How can a small helical protein fit a surface that mixes nonpolar side chains, charged ones and exposed backbone? Burying nonpolar groups releases water, while polar groups that lose water need new partners. The target posing this question is a Toprim domain-containing protein, and the binder is a 63-residue minibinder.

Target sequence: MLSDEISLNLTDDIPLPAKQWLLKYGITNEEICSNKIAWDANSQVLVLLYTQNYWQGRCFGNQHQKYLSKGLKPLTIYGKGDTIVCVEDILSAIKIARLSPDYCATPLLGSSMSLETTQSLSERFSNIIVWLDRDKAKDAIKMARNLKQRGINSDVVISPKDPKEYDKGELLTWLKNR

Starting binder: MSKPYEDLTPEDKEDILRVIAIQMRGAGNEKMYDFLVENRDELMQAPDDEFWERIFEAYAKYP

Predicted complex (target, then binder):
Amino acid sequence: MLSDEISLNLTDDIPLPAKQWLLKYGITNEEICSNKIAWDANSQVLVLLYTQNYWQGRCFGNQHQKYLSKGLKPLTIYGKGDTIVCVEDILSAIKIARLSPDYCATPLLGSSMSLETTQSLSERFSNIIVWLDRDKAKDAIKMARNLKQRGINSDVVISPKDPKEYDKGELLTWLKNR
Amino acid sequence: MSKPYEDLTPEDKEDILRVIAIQMRGAGNEKMYDFLVENRDELMQAPDDEFWERIFEAYAKYP
Repeated sequence: MLSDEISLNLTDDIPLPAKQWLLKYGITNEEICSNKIAWDANSQVLVLLYTQNYWQGRCFGNQHQKYLSKGLKPLTIYGKGDTIVCVEDILSAIKIARLSPDYCATPLLGSSMSLETTQSLSERFSNIIVWLDRDKAKDAIKMARNLKQRGINSDVVISPKDPKEYDKGELLTWLKNR
Repeated sequence: MSKPYEDLTPEDKEDILRVIAIQMRGAGNEKMYDFLVENRDELMQAPDDEFWERIFEAYAKYP
């Protein structure tokens, strides 16, 4: 009955602290609009992804968590290309997908990949790159090892920063130097 | 379940070092690459926290 029964009341009127947080990672106003990033004033949450059955947002209110989500995690793919880059978070996926027509990106919304996601990605993409946040290098290695054991062409990027912390040139360099 | 920096198997350490070395050679970061090659045996035998500490210190030293 509690928080997950309260519908989101989304607006494009995003307050300055949330705008500044997005700009910190280089997300443009155009990308805010095109990716339908919105604000829920009731909960003080910046909603980064919402579908019919799922949402995730960054908390700016009195929440204990930095992020909240509800519903069934979707397989959301940003961009077009034959190589999919699996990242943890939505901002990293948006930034990678804008780099070139060679790359798609998908936010795993965590540090694990379900069998369903693995099967879906392997059917659509010839190469899967795993690039998790810097504190998840062990998880990334294990994920890529599991993909290879299943006969899926995969690579790993291990970087000293989270992918969203890099600019376009840096992101391209990391992805090309595999 | 352990923290992401703990309970590295030798296979995990080998894969991590190989991935980083390939990335640094491709980027032309010869100093970081040489660090990984020259210190491989010590890194493989280090406790997990020392393994990561040395790698992140080297990233900071050879950006």

The structures and the direction of every change in binding come from computation, and none has been checked by experiment. Each variant is compared with the parent, the best design up to that point.

Problem: What does I20G, in the binder's first helix, do?

Solution: Predicted binding is reduced, so Ile20 stays. It rests against the target's Ile158, whereas glycine has no side chain to cover that surface. The binder's Tyr59 also loses its hydrogen bond to the Ile158 backbone.

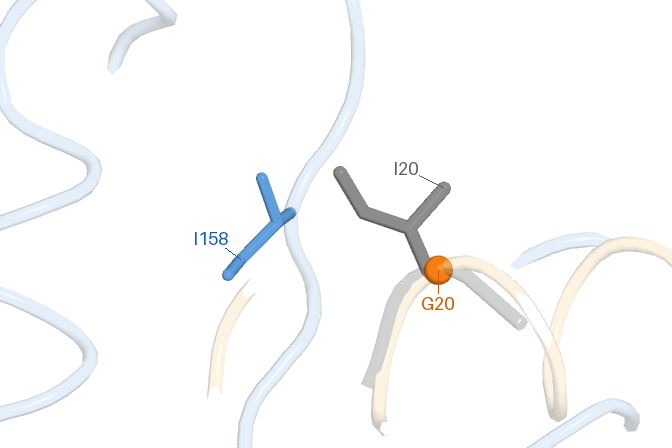
I20G beside the target's Ile158, with the old side chain in gray, the new residue in orange and the target in blue. Here and below, any dashes link polar atoms that lie close in one sampled model; the text goes by what most predictions agree on, which may be fewer bonds.

Problem: How does Q23L, a turn further along, fare?

Solution: It comes out behind in the prediction. Gln23 hydrogen-bonds to the target's Ile158 backbone and lies against its Trp174. Leucine, whose side chain cannot form that bond, meets the target's Val157 instead. The binder shifts, trading several contacts elsewhere, which suggests that the glutamine helps position the helix.

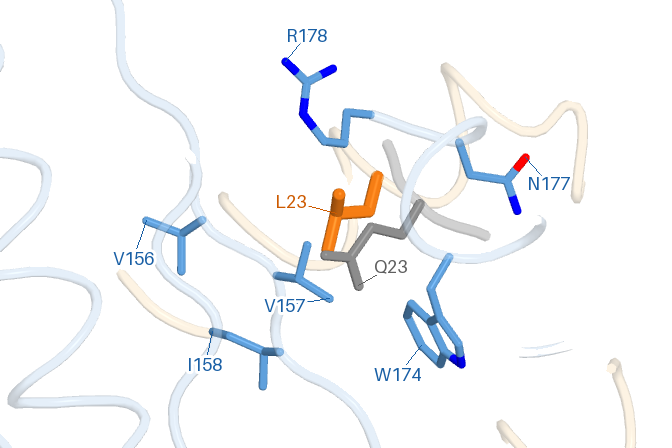
Q23L with the target's Val157, Ile158, Trp174 and nearby residues.

Problem: Does A27N, also in the first helix, matter?

Solution: Predicted binding is essentially unchanged, and the parent stands. Ala27 grazes the target's Asn177, while asparagine reaches its Thr173. A contact at this edge apparently adds little.

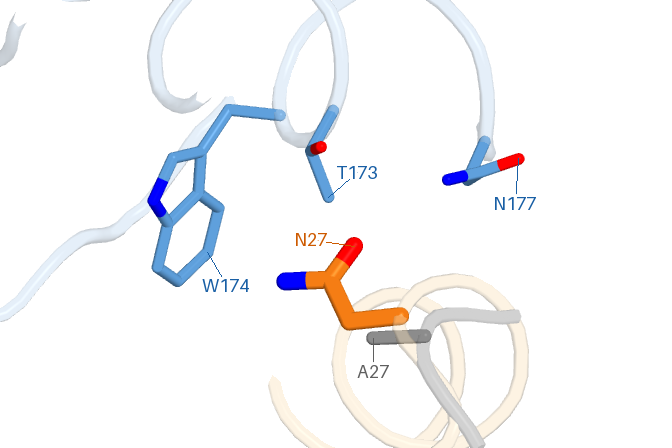
A27N with the target's Thr173, Trp174 and Asn177.

Problem: What follows when A21R adds a positive charge to that helix?

Solution: The variant ties with the parent in the prediction and is set aside. Neither alanine nor the much longer arginine makes lasting contact with the target.

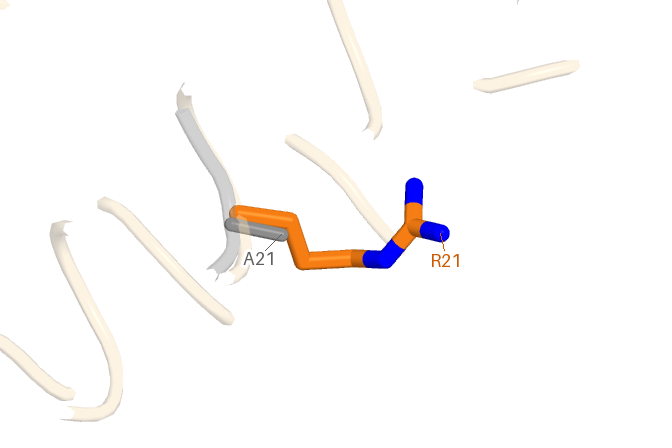
A21R, with no target residue close enough to be drawn.

Problem: What is the effect of F56D, in the third helix?

Solution: The swap is computed to be favorable, and this variant becomes the parent. Phe56 only brushes the target's Arg134 and Pro160, whereas aspartate forms a salt bridge with Arg134. The binder's Trp52 now touches that arginine too. These gains seem to outweigh two losses: the binder's Tyr5 leaves the target's Asp135, and its Tyr59 gives up the backbone hydrogen bond.

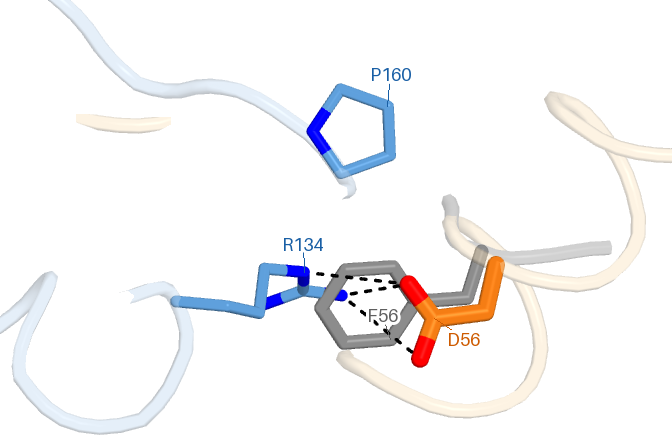
F56D with the target's Arg134 and Pro160.

Problem: How does Q45A, in the second helix, compare?

Solution: It makes no appreciable difference to predicted binding and is not kept. Neither residue steadily touches the target, so trimming the side chain removes nothing from the interface.

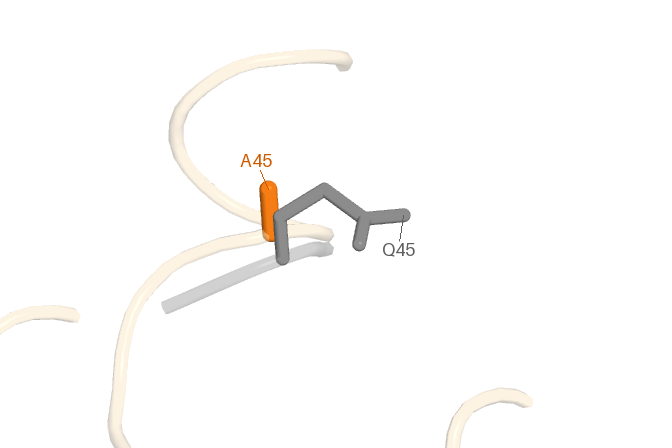
Q45A, with no target residue near enough to show.

Problem: What happens when V19L enlarges a nonpolar side chain in the first helix?

Solution: The variant is a far poorer predicted binder. Val19 sits against the target's Val156 and Ile158, and leucine touches both plus Ile141. However, the binder's Glu11 loses its packing and salt bridge with the target's Arg145, and its Glu6 comes near the target's like-charged Asp139. The extra bulk may disturb how the helix is seated.

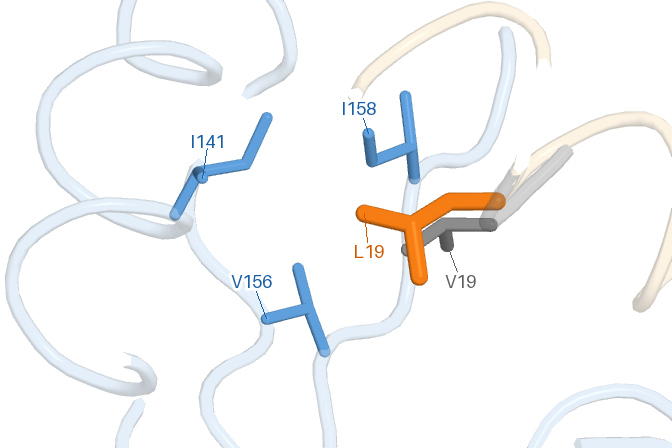
V19L with the target's Ile141, Val156 and Ile158.

Problem: What does L8E do in the loop before the first helix?

Solution: Predicted binding stays about level, and Leu8 is retained. Both residues lie against the target's Lys138. Glutamate adds a salt bridge to it, as does the binder's Asp48, while the binder's Gln23 loses a contact with the target's Val157. The new charge pairs may only just repay the cost of shedding water.

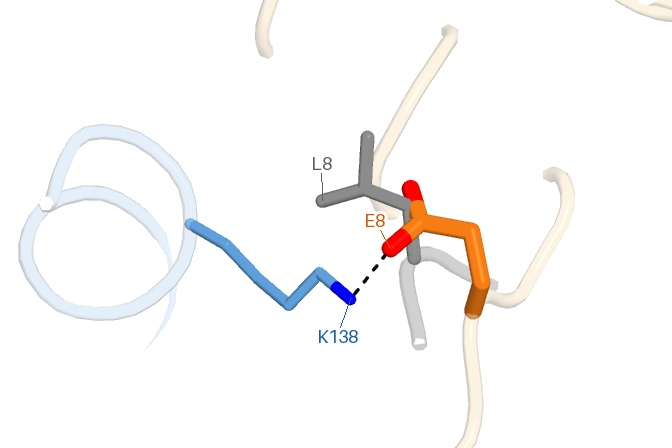
L8E with the target's Lys138.

Problem: What does L8F do at the same position?

Solution: This swap is computed to be unfavorable and is dropped. Phenylalanine leans on the target's Lys138 just as leucine does, so the contacts do not explain the loss.

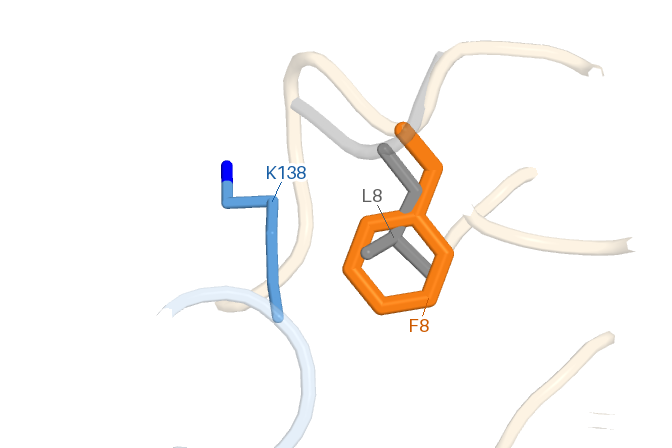
L8F with the target's Lys138.

Problem: Does shortening an acid in the second helix, with E38D, have an effect?

Solution: The prediction hardly separates the variant from the parent, which stays. The charge is conserved, and neither side chain has a stable partner on the target.

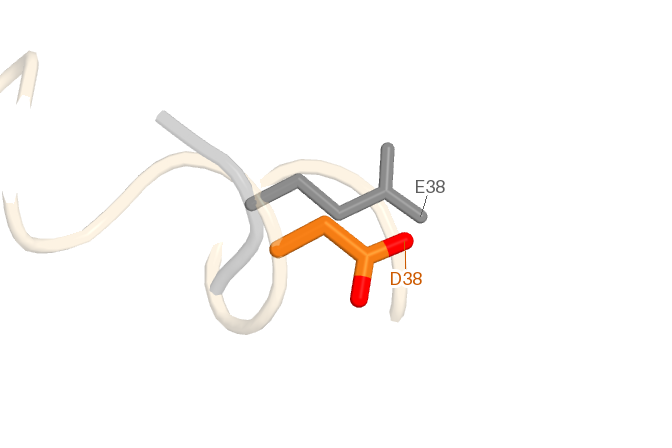
E38D, with no target residue within drawing range.

Problem: How does Y59I, in the third helix, fare?

Solution: It comes out far behind in the prediction. Both residues touch the target's Pro160, while the binder's Gln23 loses contact with the target's Val157. Aromatic faces often stack well on proline, which isoleucine may be unable to match, though the contacts alone do not account for so large a drop.

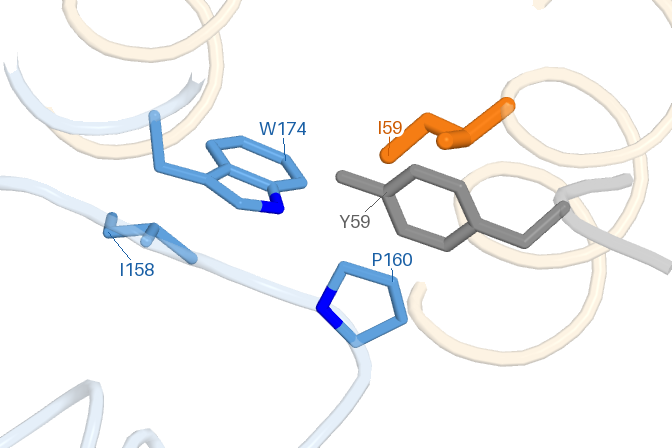
Y59I with the target's Ile158, Pro160 and Trp174.

Problem: How does Y59W fare at that position?

Solution: Predicted binding is improved, and Trp59 is carried forward. In the parent, tyrosine rests on the target's Pro160, whereas tryptophan spans Ile158, Ser159 and Pro160. Together with the isoleucine result, this suggests that the target's loop suits a broad, flat ring.

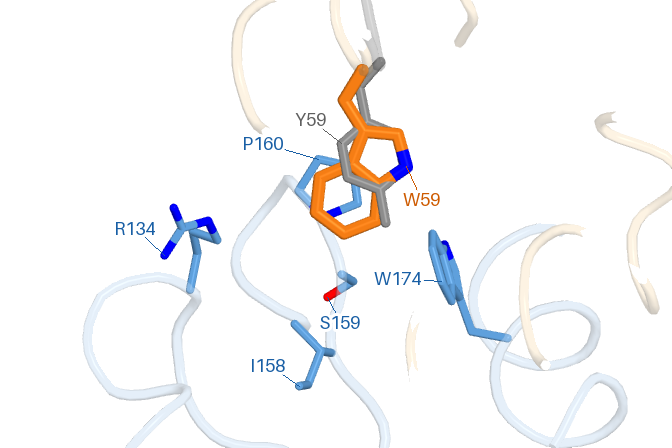
Y59W with the target's Arg134, Ile158, Ser159, Pro160 and Trp174.

Problem: What comes of W52E, two turns earlier in the same helix?

Solution: The variant comes out ahead in the prediction and is the new parent. Trp52 lies against the target's Arg134 and Ala137. Glutamate instead joins the binder's Asp56 in forming a salt bridge with Arg134, and the binder's Ile16 picks up Ala137. This arginine appears to prefer acidic partners to aromatic ones.

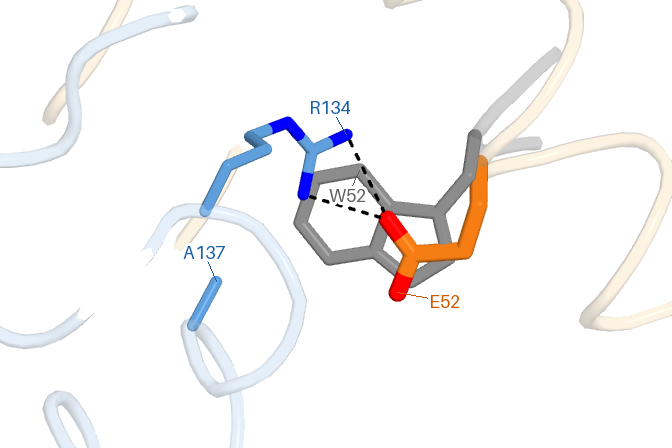
W52E with the target's Arg134 and Ala137.

Problem: Does lengthening an acid in the first helix, with D12E, have an effect?

Solution: Predicted binding is sharply reduced, so Asp12 stays. Aspartate forms a salt bridge with the target's Arg145, but glutamate lies against its Ile141 and Lys142 instead. The backbone hydrogen bond between the binder's Glu6 and the target's Lys138 also disappears. With the charge unchanged, the likely cause is a misplaced carboxylate.

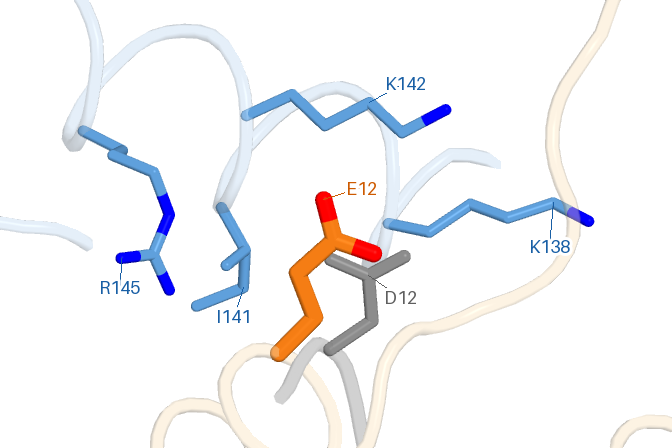
D12E with the target's Lys138, Ile141, Lys142 and Arg145.

Problem: What does I22K, in the first helix, do?

Solution: It is computed to be roughly neutral and is not adopted. Ile22 skims the target's Arg178, and lysine makes fuller contact, though their like charges may cancel any benefit.

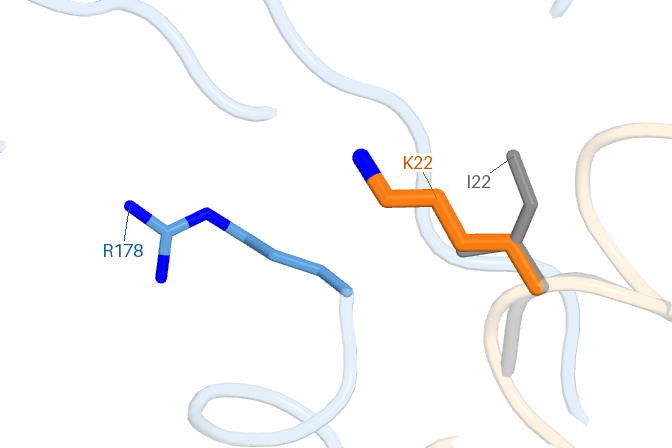
I22K with the target's Arg178.

The best design overall carries W52E+F56D+Y59W and is a far better predicted binder than the starting one.

Final binder: MSKPYEDLTPEDKEDILRVIAIQMRGAGNEKMYDFLVENRDELMQAPDDEFEERIDEAWAKYP

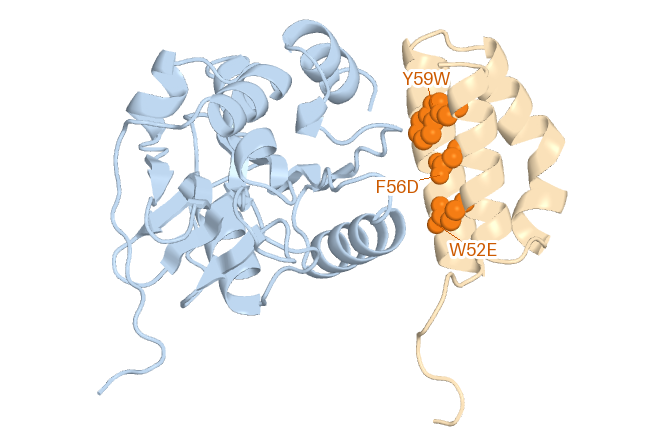
The final complex, with the target in pale blue, the binder in pale orange and the side chains that differ from the start as orange spheres.

The predictions favor a nonpolar center flanked by acids. In the modelled center, the binder's Ile16, Val19 and Ile20 gather around the target's Ile158, while its Gln23 bonds to that residue's backbone and, with Met24, meets the target's Trp174. On one flank, the binder's Glu11, Asp12 and Asp15 pair with the target's Arg145, and its Glu6 and Leu8 hold the target's Lys138. On the other, acids at binder positions 52 and 56 suit the target's Arg134, and a large aromatic at 59 covers the target's loop around Pro160.

The swaps tried at binder positions 21, 22, 27, 38 and 45 change little. The predictions argue against stripping the side chain from 20, removing the amide at 23, placing phenylalanine at 8 or replacing the ring at 59 with isoleucine. They also call for exact size at Val19 and Asp12, where a single added methylene is computed to be very costly.